The target is a protein of the SMI1 / KNR4 family (SUKH-1) from Rhodobacterales.

Target sequence: MALSSNVALIPSLLDHDALLLPLDQVVARLNVRIPSEYLRLIAPENRAVMFDKATEIKPLMPSPLTSKTGFQSVLTLFGLSDGDHGIMKNFQRLNGRLESKYVPIAEDGLGNLYMLDAKTKQIVFWHHECPDGENSPTAYTVVAENISSFIAGLQPAKNPKDVDLSAGVKRVQFDF

Starting minibinder sequence: HPLTKREILRIAYRRALARIRERGPEQDPEEAQQMLHFLQLLLQKPNVTVTLNPDGSITVEVDQ

Predicted structure:
């Protein structure tokens, strides 16, 4: 399955200077193979990527992050660096918290994760602030049956609320 | 030496993440995701200049 022609990948802001890890080292630590379809998306740089426009997917099961129209955001696809947008660091953060069959491959920017379930091959969304607890069954919702369906399901947001810098905004100052 | 556009935007992105975490349940998820997405797009906009000001604030200017 191929990424939709309506979405393009751009480098992650957070992953530019992190140390790249050899794939065999990552796979040995995960004890899970990363699907070749996913590896092709991040190749040849093998760094985390983001999208050229707001991007969403319609999950098979809704979560608290699913909009009224049935879509939820995908912000970053993780890479093979040792940084915050690397699969390895995100996997290590879950060590002792979640089952090791879950390999984080993407995020929504709010601390929630899209994870490959190595047992079922499904893509599962993890709501990290689930009121019933992060290990409650309600914290996990199936997004896609496999990595191919996940990739094919990524699409431009229908109603983006992005700031239009080309037409009306001349200057914005951030104080955060 | 001065910070690059990428370095300044990375600072802004990390600050936005920290503010999102700090606000927790009061944060509108859609607004938070829109801000993060906005910051990532600015790197790809050649007509956009970013400046880290002496007071720590960040200015984004459209060069048209």

All structures and outcomes here come from computational prediction, not measurement, and real binding may differ.

The first trial changes Leu39 to Arg in the binder's second helix, where the leucine only grazes the target's Leu13 and Phe176. The mutation may render the binder far less potent than the starting design, which remains the incumbent. The variant cannot be placed on the target with confidence, so its contacts are unknown. A long, charged side chain probably fits badly in these nonpolar surroundings.

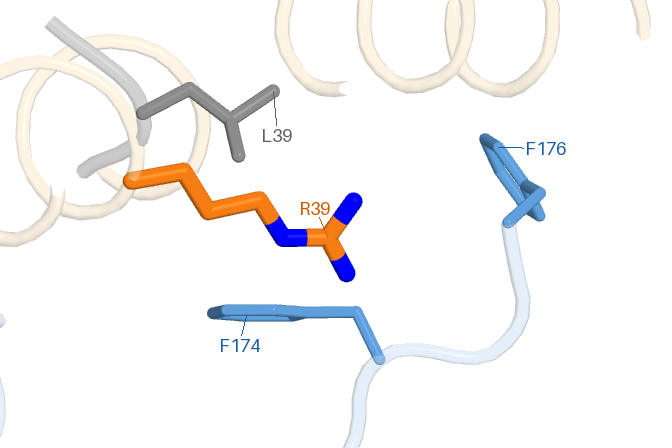
Leu39 to Arg near target Phe174 and Phe176, with the old side chain gray, the new one orange and target residues blue. Only one of the repeated predictions is pictured each time, with dashes for its possible hydrogen bonds; a bond that most other predictions lack is treated as absent in the text.

Trial 2 changes Thr59 to Glu in the binder's second strand, where the threonine rests against the target's Arg171. The variant shows essentially unchanged predicted binding and is not kept. Glutamate forms a salt bridge with Arg171 and also reaches target Gln173. The charge pair may add little because the binder's Glu61 already engages that arginine.

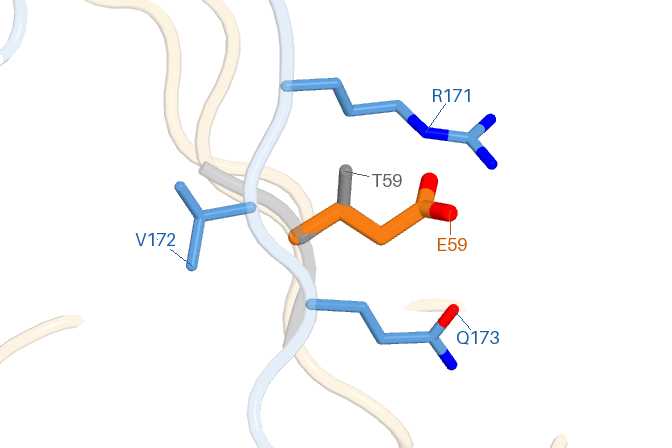
Thr59 to Glu, with target Arg171, Val172 and Gln173.

Trial 3 replaces the same neighbor of target Arg171, changing Thr59 to Trp. The modelled complex is likely no tighter or looser than with the incumbent, which stays. The ring spreads over target Arg171, Val172 and Gln173, while binder Ser57 loses its hydrogen bond to Gln173. Tolerance of both bulk and charge suggests that position 59 is fairly open.

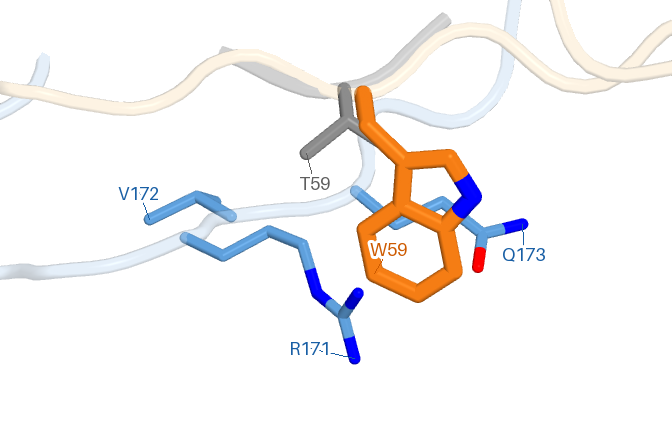
Thr59 to Trp, with target Arg171, Val172 and Gln173.

Trial 4 changes Leu36 to Ile in the second helix, where the leucine sits against the target's Leu75 and Gly109. The predicted outcome is a large loss of binding, and the mutation is dropped. Isoleucine keeps Leu75 but misses Gly109, and binder Met35 leaves target Phe174. The site seems to need leucine's shape: isoleucine is equally large, but branches closer to the backbone and suits a helix less well.

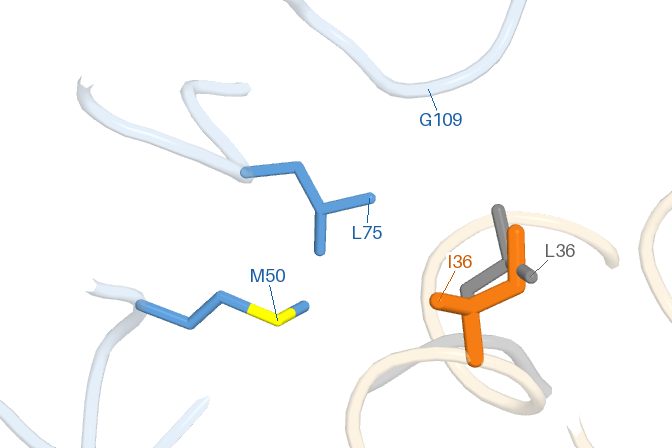
Leu36 to Ile, with target Met50, Leu75 and Gly109.

Trial 5 changes Asn53 to Pro in the binder's first strand, where the asparagine just brushes the target's Gln173. This may leave the binder about as potent as the incumbent, in the prediction, and is not carried forward. Proline has no lasting contact with the target, and small gains and losses elsewhere appear to cancel. The position is probably peripheral.

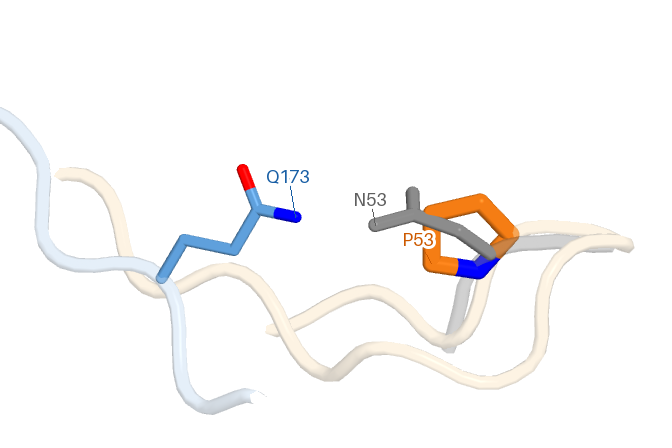
Asn53 to Pro, with target Gln173.

Trial 6 changes Ile58 to Val in the second strand, at a residue whose backbone hydrogen-bonds to that of the target's Phe174. The variant shows better predicted binding and becomes the incumbent. Valine preserves the strand pairing and touches target Phe176, as binder Leu39 now does, while binder Gln40 bonds to the backbone of target Pro11. The smaller side chain may let Phe176 settle more comfortably, although similar contacts appeared in trial 5 without benefit.

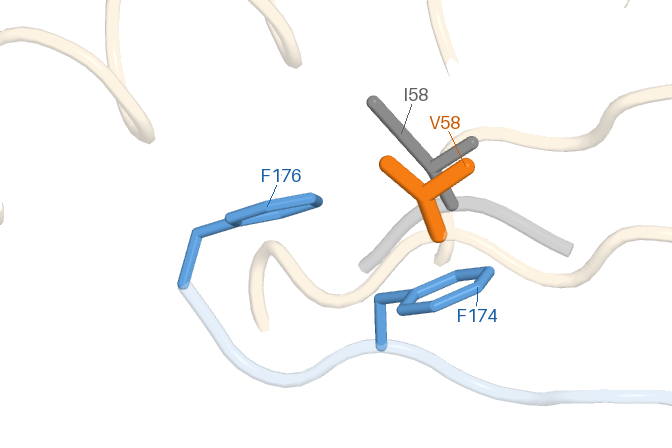
Ile58 to Val, with target Phe174 and Phe176.

Trial 7 combines Ala16 to Met in the first helix with Glu30 to Thr in the second. The alanine touches the target's Phe176, and the glutamate lies at the fringe of its Lys161. The modelled complex is likely looser than with the incumbent, so both are discarded. Methionine still meets Phe176 and threonine makes no stable contact, while binder Tyr13 and Leu36 lose target Leu13 and Leu75, respectively. Added bulk may displace the helices, but losing an acid near Lys161 could also matter.

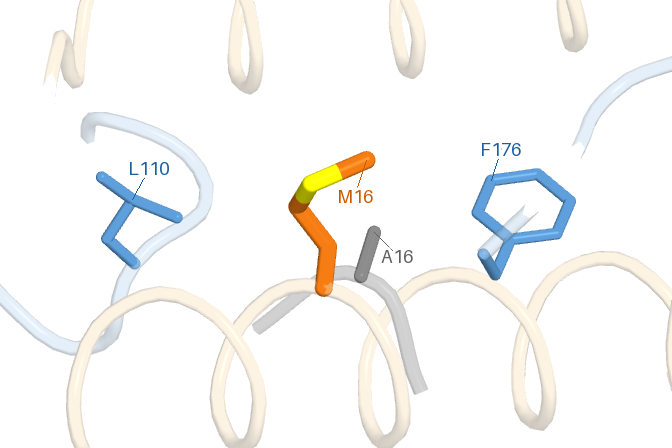
Ala16 to Met, with the old binder laid onto the new pose and target Leu110 and Phe176 drawn.

Trial 8 pairs Gly24 to Tyr with Gln33 to Arg. The loop glycine hardly reaches the target's Glu129, while the glutamine, in the second helix, bonds to the backbone of target Asp108 and leans on Leu110. The outcome is a large predicted loss of binding, and the incumbent stands. Tyrosine meets target Leu65 and Leu110, and arginine trades the Asp108 bond for one to target Ser73. That trade or crowding around Leu110 may be responsible, but the mutations cannot be separated.

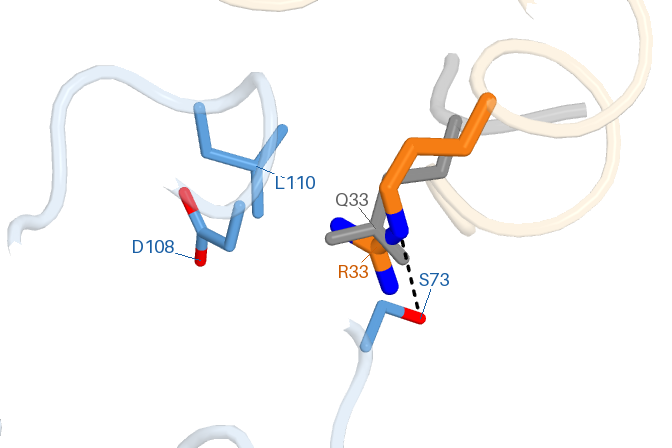
Gln33 to Arg, with target Ser73, Asp108 and Leu110.

Trial 9 changes Gln34 to Glu in the second helix, where the glutamine lies along the target's Lys161. The mutation is predicted to render the binder less potent than the incumbent and is set aside. Glutamate still touches Lys161 but forms no salt bridge. The contacts do not explain the loss, though repulsion from the binder's nearby Glu30 and Glu31 is possible.

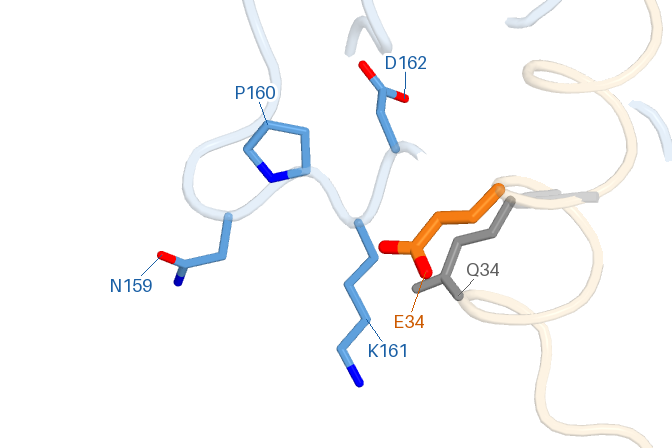
Gln34 to Glu, with target Asn159, Pro160, Lys161 and Asp162.

Trial 10 combines Leu9 to Pro with Gln33 to His. The leucine, in the first helix, contacts the target's Leu13, and the glutamine holds its Asp108 backbone and Leu110. The variant shows poorer predicted binding, and neither mutation is kept. Proline nearly loses Leu13, histidine turns toward target Ala54, Thr55, Ser73 and Leu75, and binder Gln40 gives up its bonds to the target backbone. Proline may distort the helix, though the Asp108 bond is also missing again.

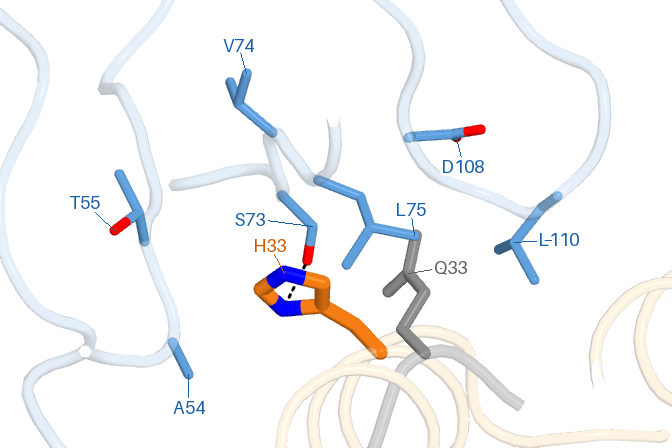
Gln33 to His, with target Ala54, Thr55, Ser73, Leu75, Asp108 and Leu110.

Trial 11 makes Gly24 to Arg and Val58 to Leu. The glycine is only marginally near the target's Glu129, whereas the valine pairs with its Phe174 and touches Phe176. The modelled complex is likely about as tight as with the incumbent, which is retained. Arginine gains a salt bridge to Glu129, but leucine loses the backbone bond and only skims target Val172 and Phe174. A gain in the loop may offset a loss in the strand, or both may be minor.

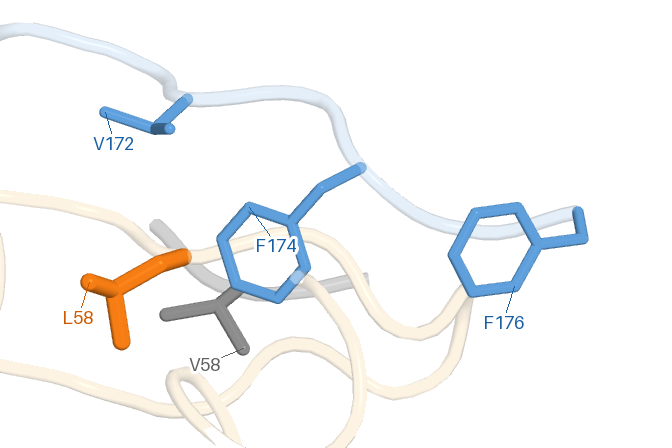
Val58 to Leu, with target Val172, Phe174 and Phe176.

Trial 12 changes Gln40 to Met in the second helix. The glutamine nestles among the target's Ile10, Ser12, Leu13 and Met50 and hydrogen-bonds to the backbone of Pro11 and Leu13. The predicted outcome is a loss of binding, so glutamine stays. Methionine retains only the Leu13 and Met50 contacts. Despite its nonpolar neighbors, this site probably needs an amide to satisfy the target's backbone.

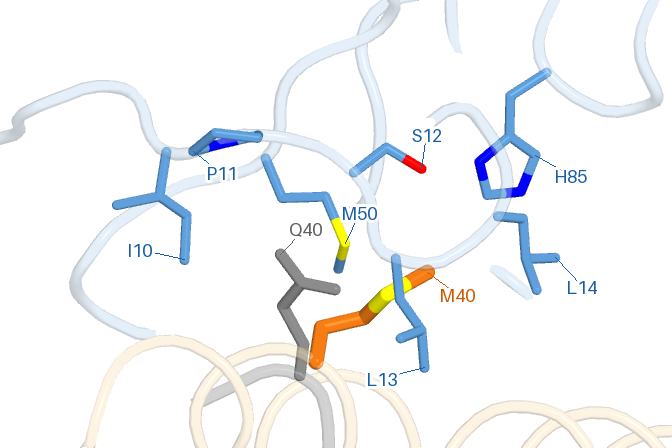
Gln40 to Met, with target Ile10, Pro11, Ser12, Leu13, Leu14, Met50 and His85.

Trial 13 joins Gln34 to Ala with Thr59 to Val, at residues touching the target's Lys161 and Arg171, respectively. The pair is predicted to render the binder more potent, and the variant becomes the incumbent. Alanine still contacts Lys161, which gains a salt bridge from binder Asp28, and valine meets both Arg171 and target Gln173. Alanine favors helices and may leave room for the lysine, while valine favors strands. Neither is tested alone, so the credit belongs to the pair.

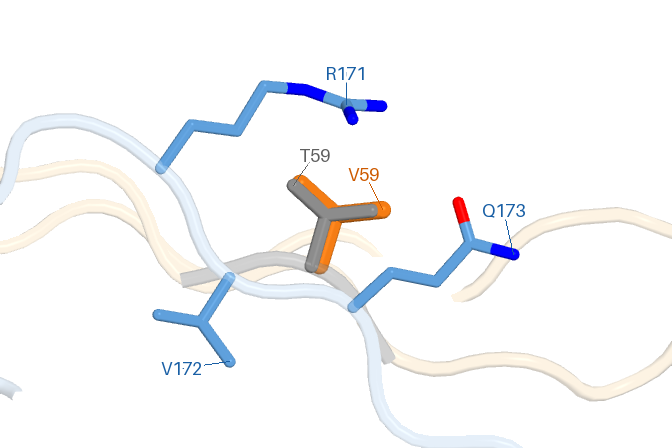
Thr59 to Val, with target Arg171, Val172 and Gln173.

Trial 14 changes Arg19 to Tyr in the first helix, where the arginine hydrogen-bonds to the backbone of the target's Asp175. The variant shows poorer predicted binding and is dropped. Tyrosine gives up that bond and lies against target Phe176, while binder Ile20 loses target Leu110. A rigid ring may crowd Phe176 and shift the helix.

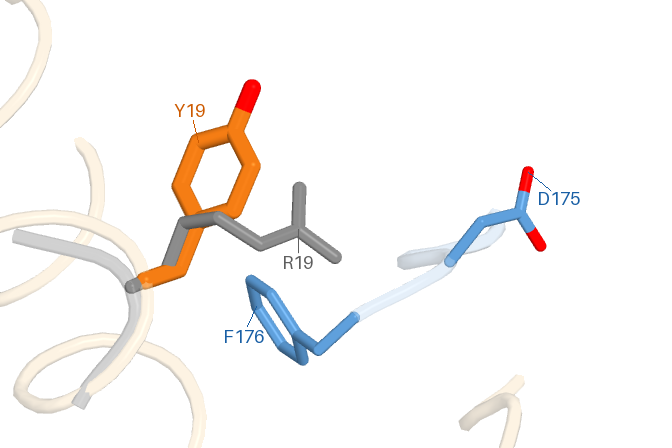
Arg19 to Tyr, with target Asp175 and Phe176.

Trial 15 combines Arg10 to Glu with Gln44 to His. The arginine, in the first helix, covers the target's Leu13 and Leu14 and forms a salt bridge with Asp17; the glutamine, in the second, scarcely meets target Ile10. The modelled complex is likely no different in strength, and the incumbent stays. Glutamate keeps both leucines but loses the bridge, while histidine contacts Ile10 and bonds to the backbone of target Pro11. These effects may balance.

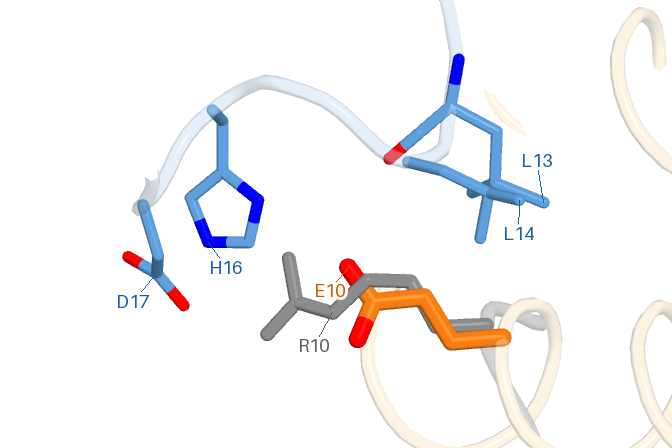
Arg10 to Glu, with target Leu13, Leu14, His16 and Asp17.

Trial 16 pairs Arg10 to Glu with Arg19 to Glu, removing the arginines that bond to the target's Asp17 and Asp175 backbone. The outcome is no real change in predicted binding, and neither is adopted. Glu10 keeps target Leu14, Glu19 just grazes target Phe176, and binder Arg6 takes over the bridge to Asp17. Both arginines therefore look replaceable, and the loss with Tyr19 more plausibly reflects its ring than the missing bond.

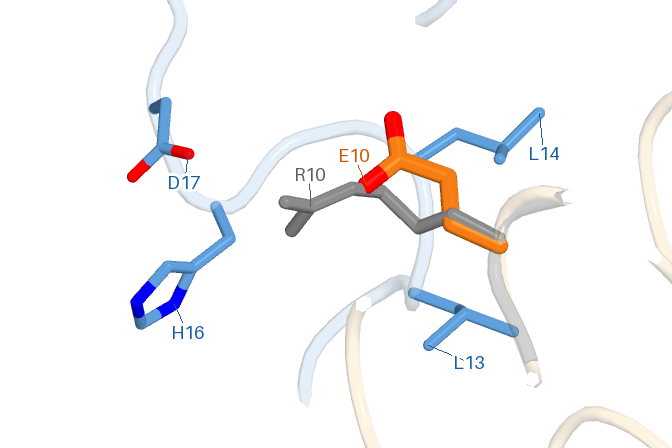
Arg10 to Glu, with target Leu13, Leu14, His16 and Asp17.

The best design is the incumbent from trial 13, which carries Gln34 to Ala, Ile58 to Val and Thr59 to Val and is predicted to bind far better than the start.

Final sequence: HPLTKREILRIAYRRALARIRERGPEQDPEEAQAMLHFLQLLLQKPNVTVTLNPDGSVVVEVDQ

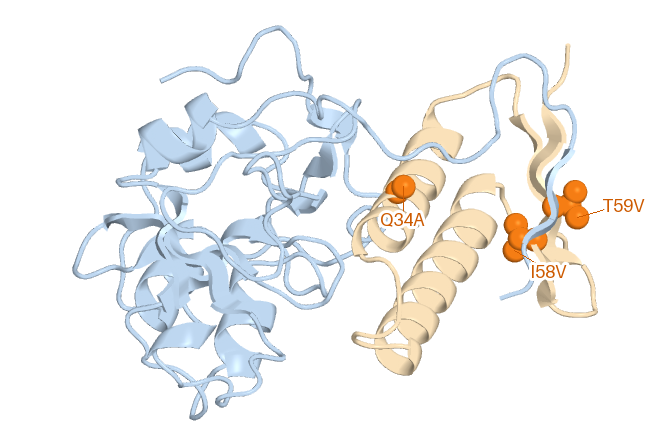
The whole final complex, with the target pale blue, the binder pale orange and side chains that differ from the start as orange spheres.

The predictions favor a binder whose strand pairs with the target's edge, with binder Val58, Val60 and Val62 bonding to the backbone of target Phe174, Val172 and Lys170. Valine is preferred over isoleucine at 58, while 59 accepts varied side chains. The second helix wants leucine at 36 against target Leu75 and Gly109, leucine rather than arginine at 39, and glutamine at 40 for the backbone of target Pro11 and Leu13. With less certainty, since they change only in combinations, the predictions favor Gln33 toward target Asp108, Ala34 beside target Lys161 together with Val59, and Leu9 and a small Ala16 against target Leu13 and Phe176.

The changes they disfavor are isoleucine at binder position 36, a positive charge at 39, loss of the amide at 40, glutamate at 34 and tyrosine at 19. Extra salt bridges alone are no dependable route to tighter predicted binding, and side-chain shape and backbone hydrogen bonding appear to matter more.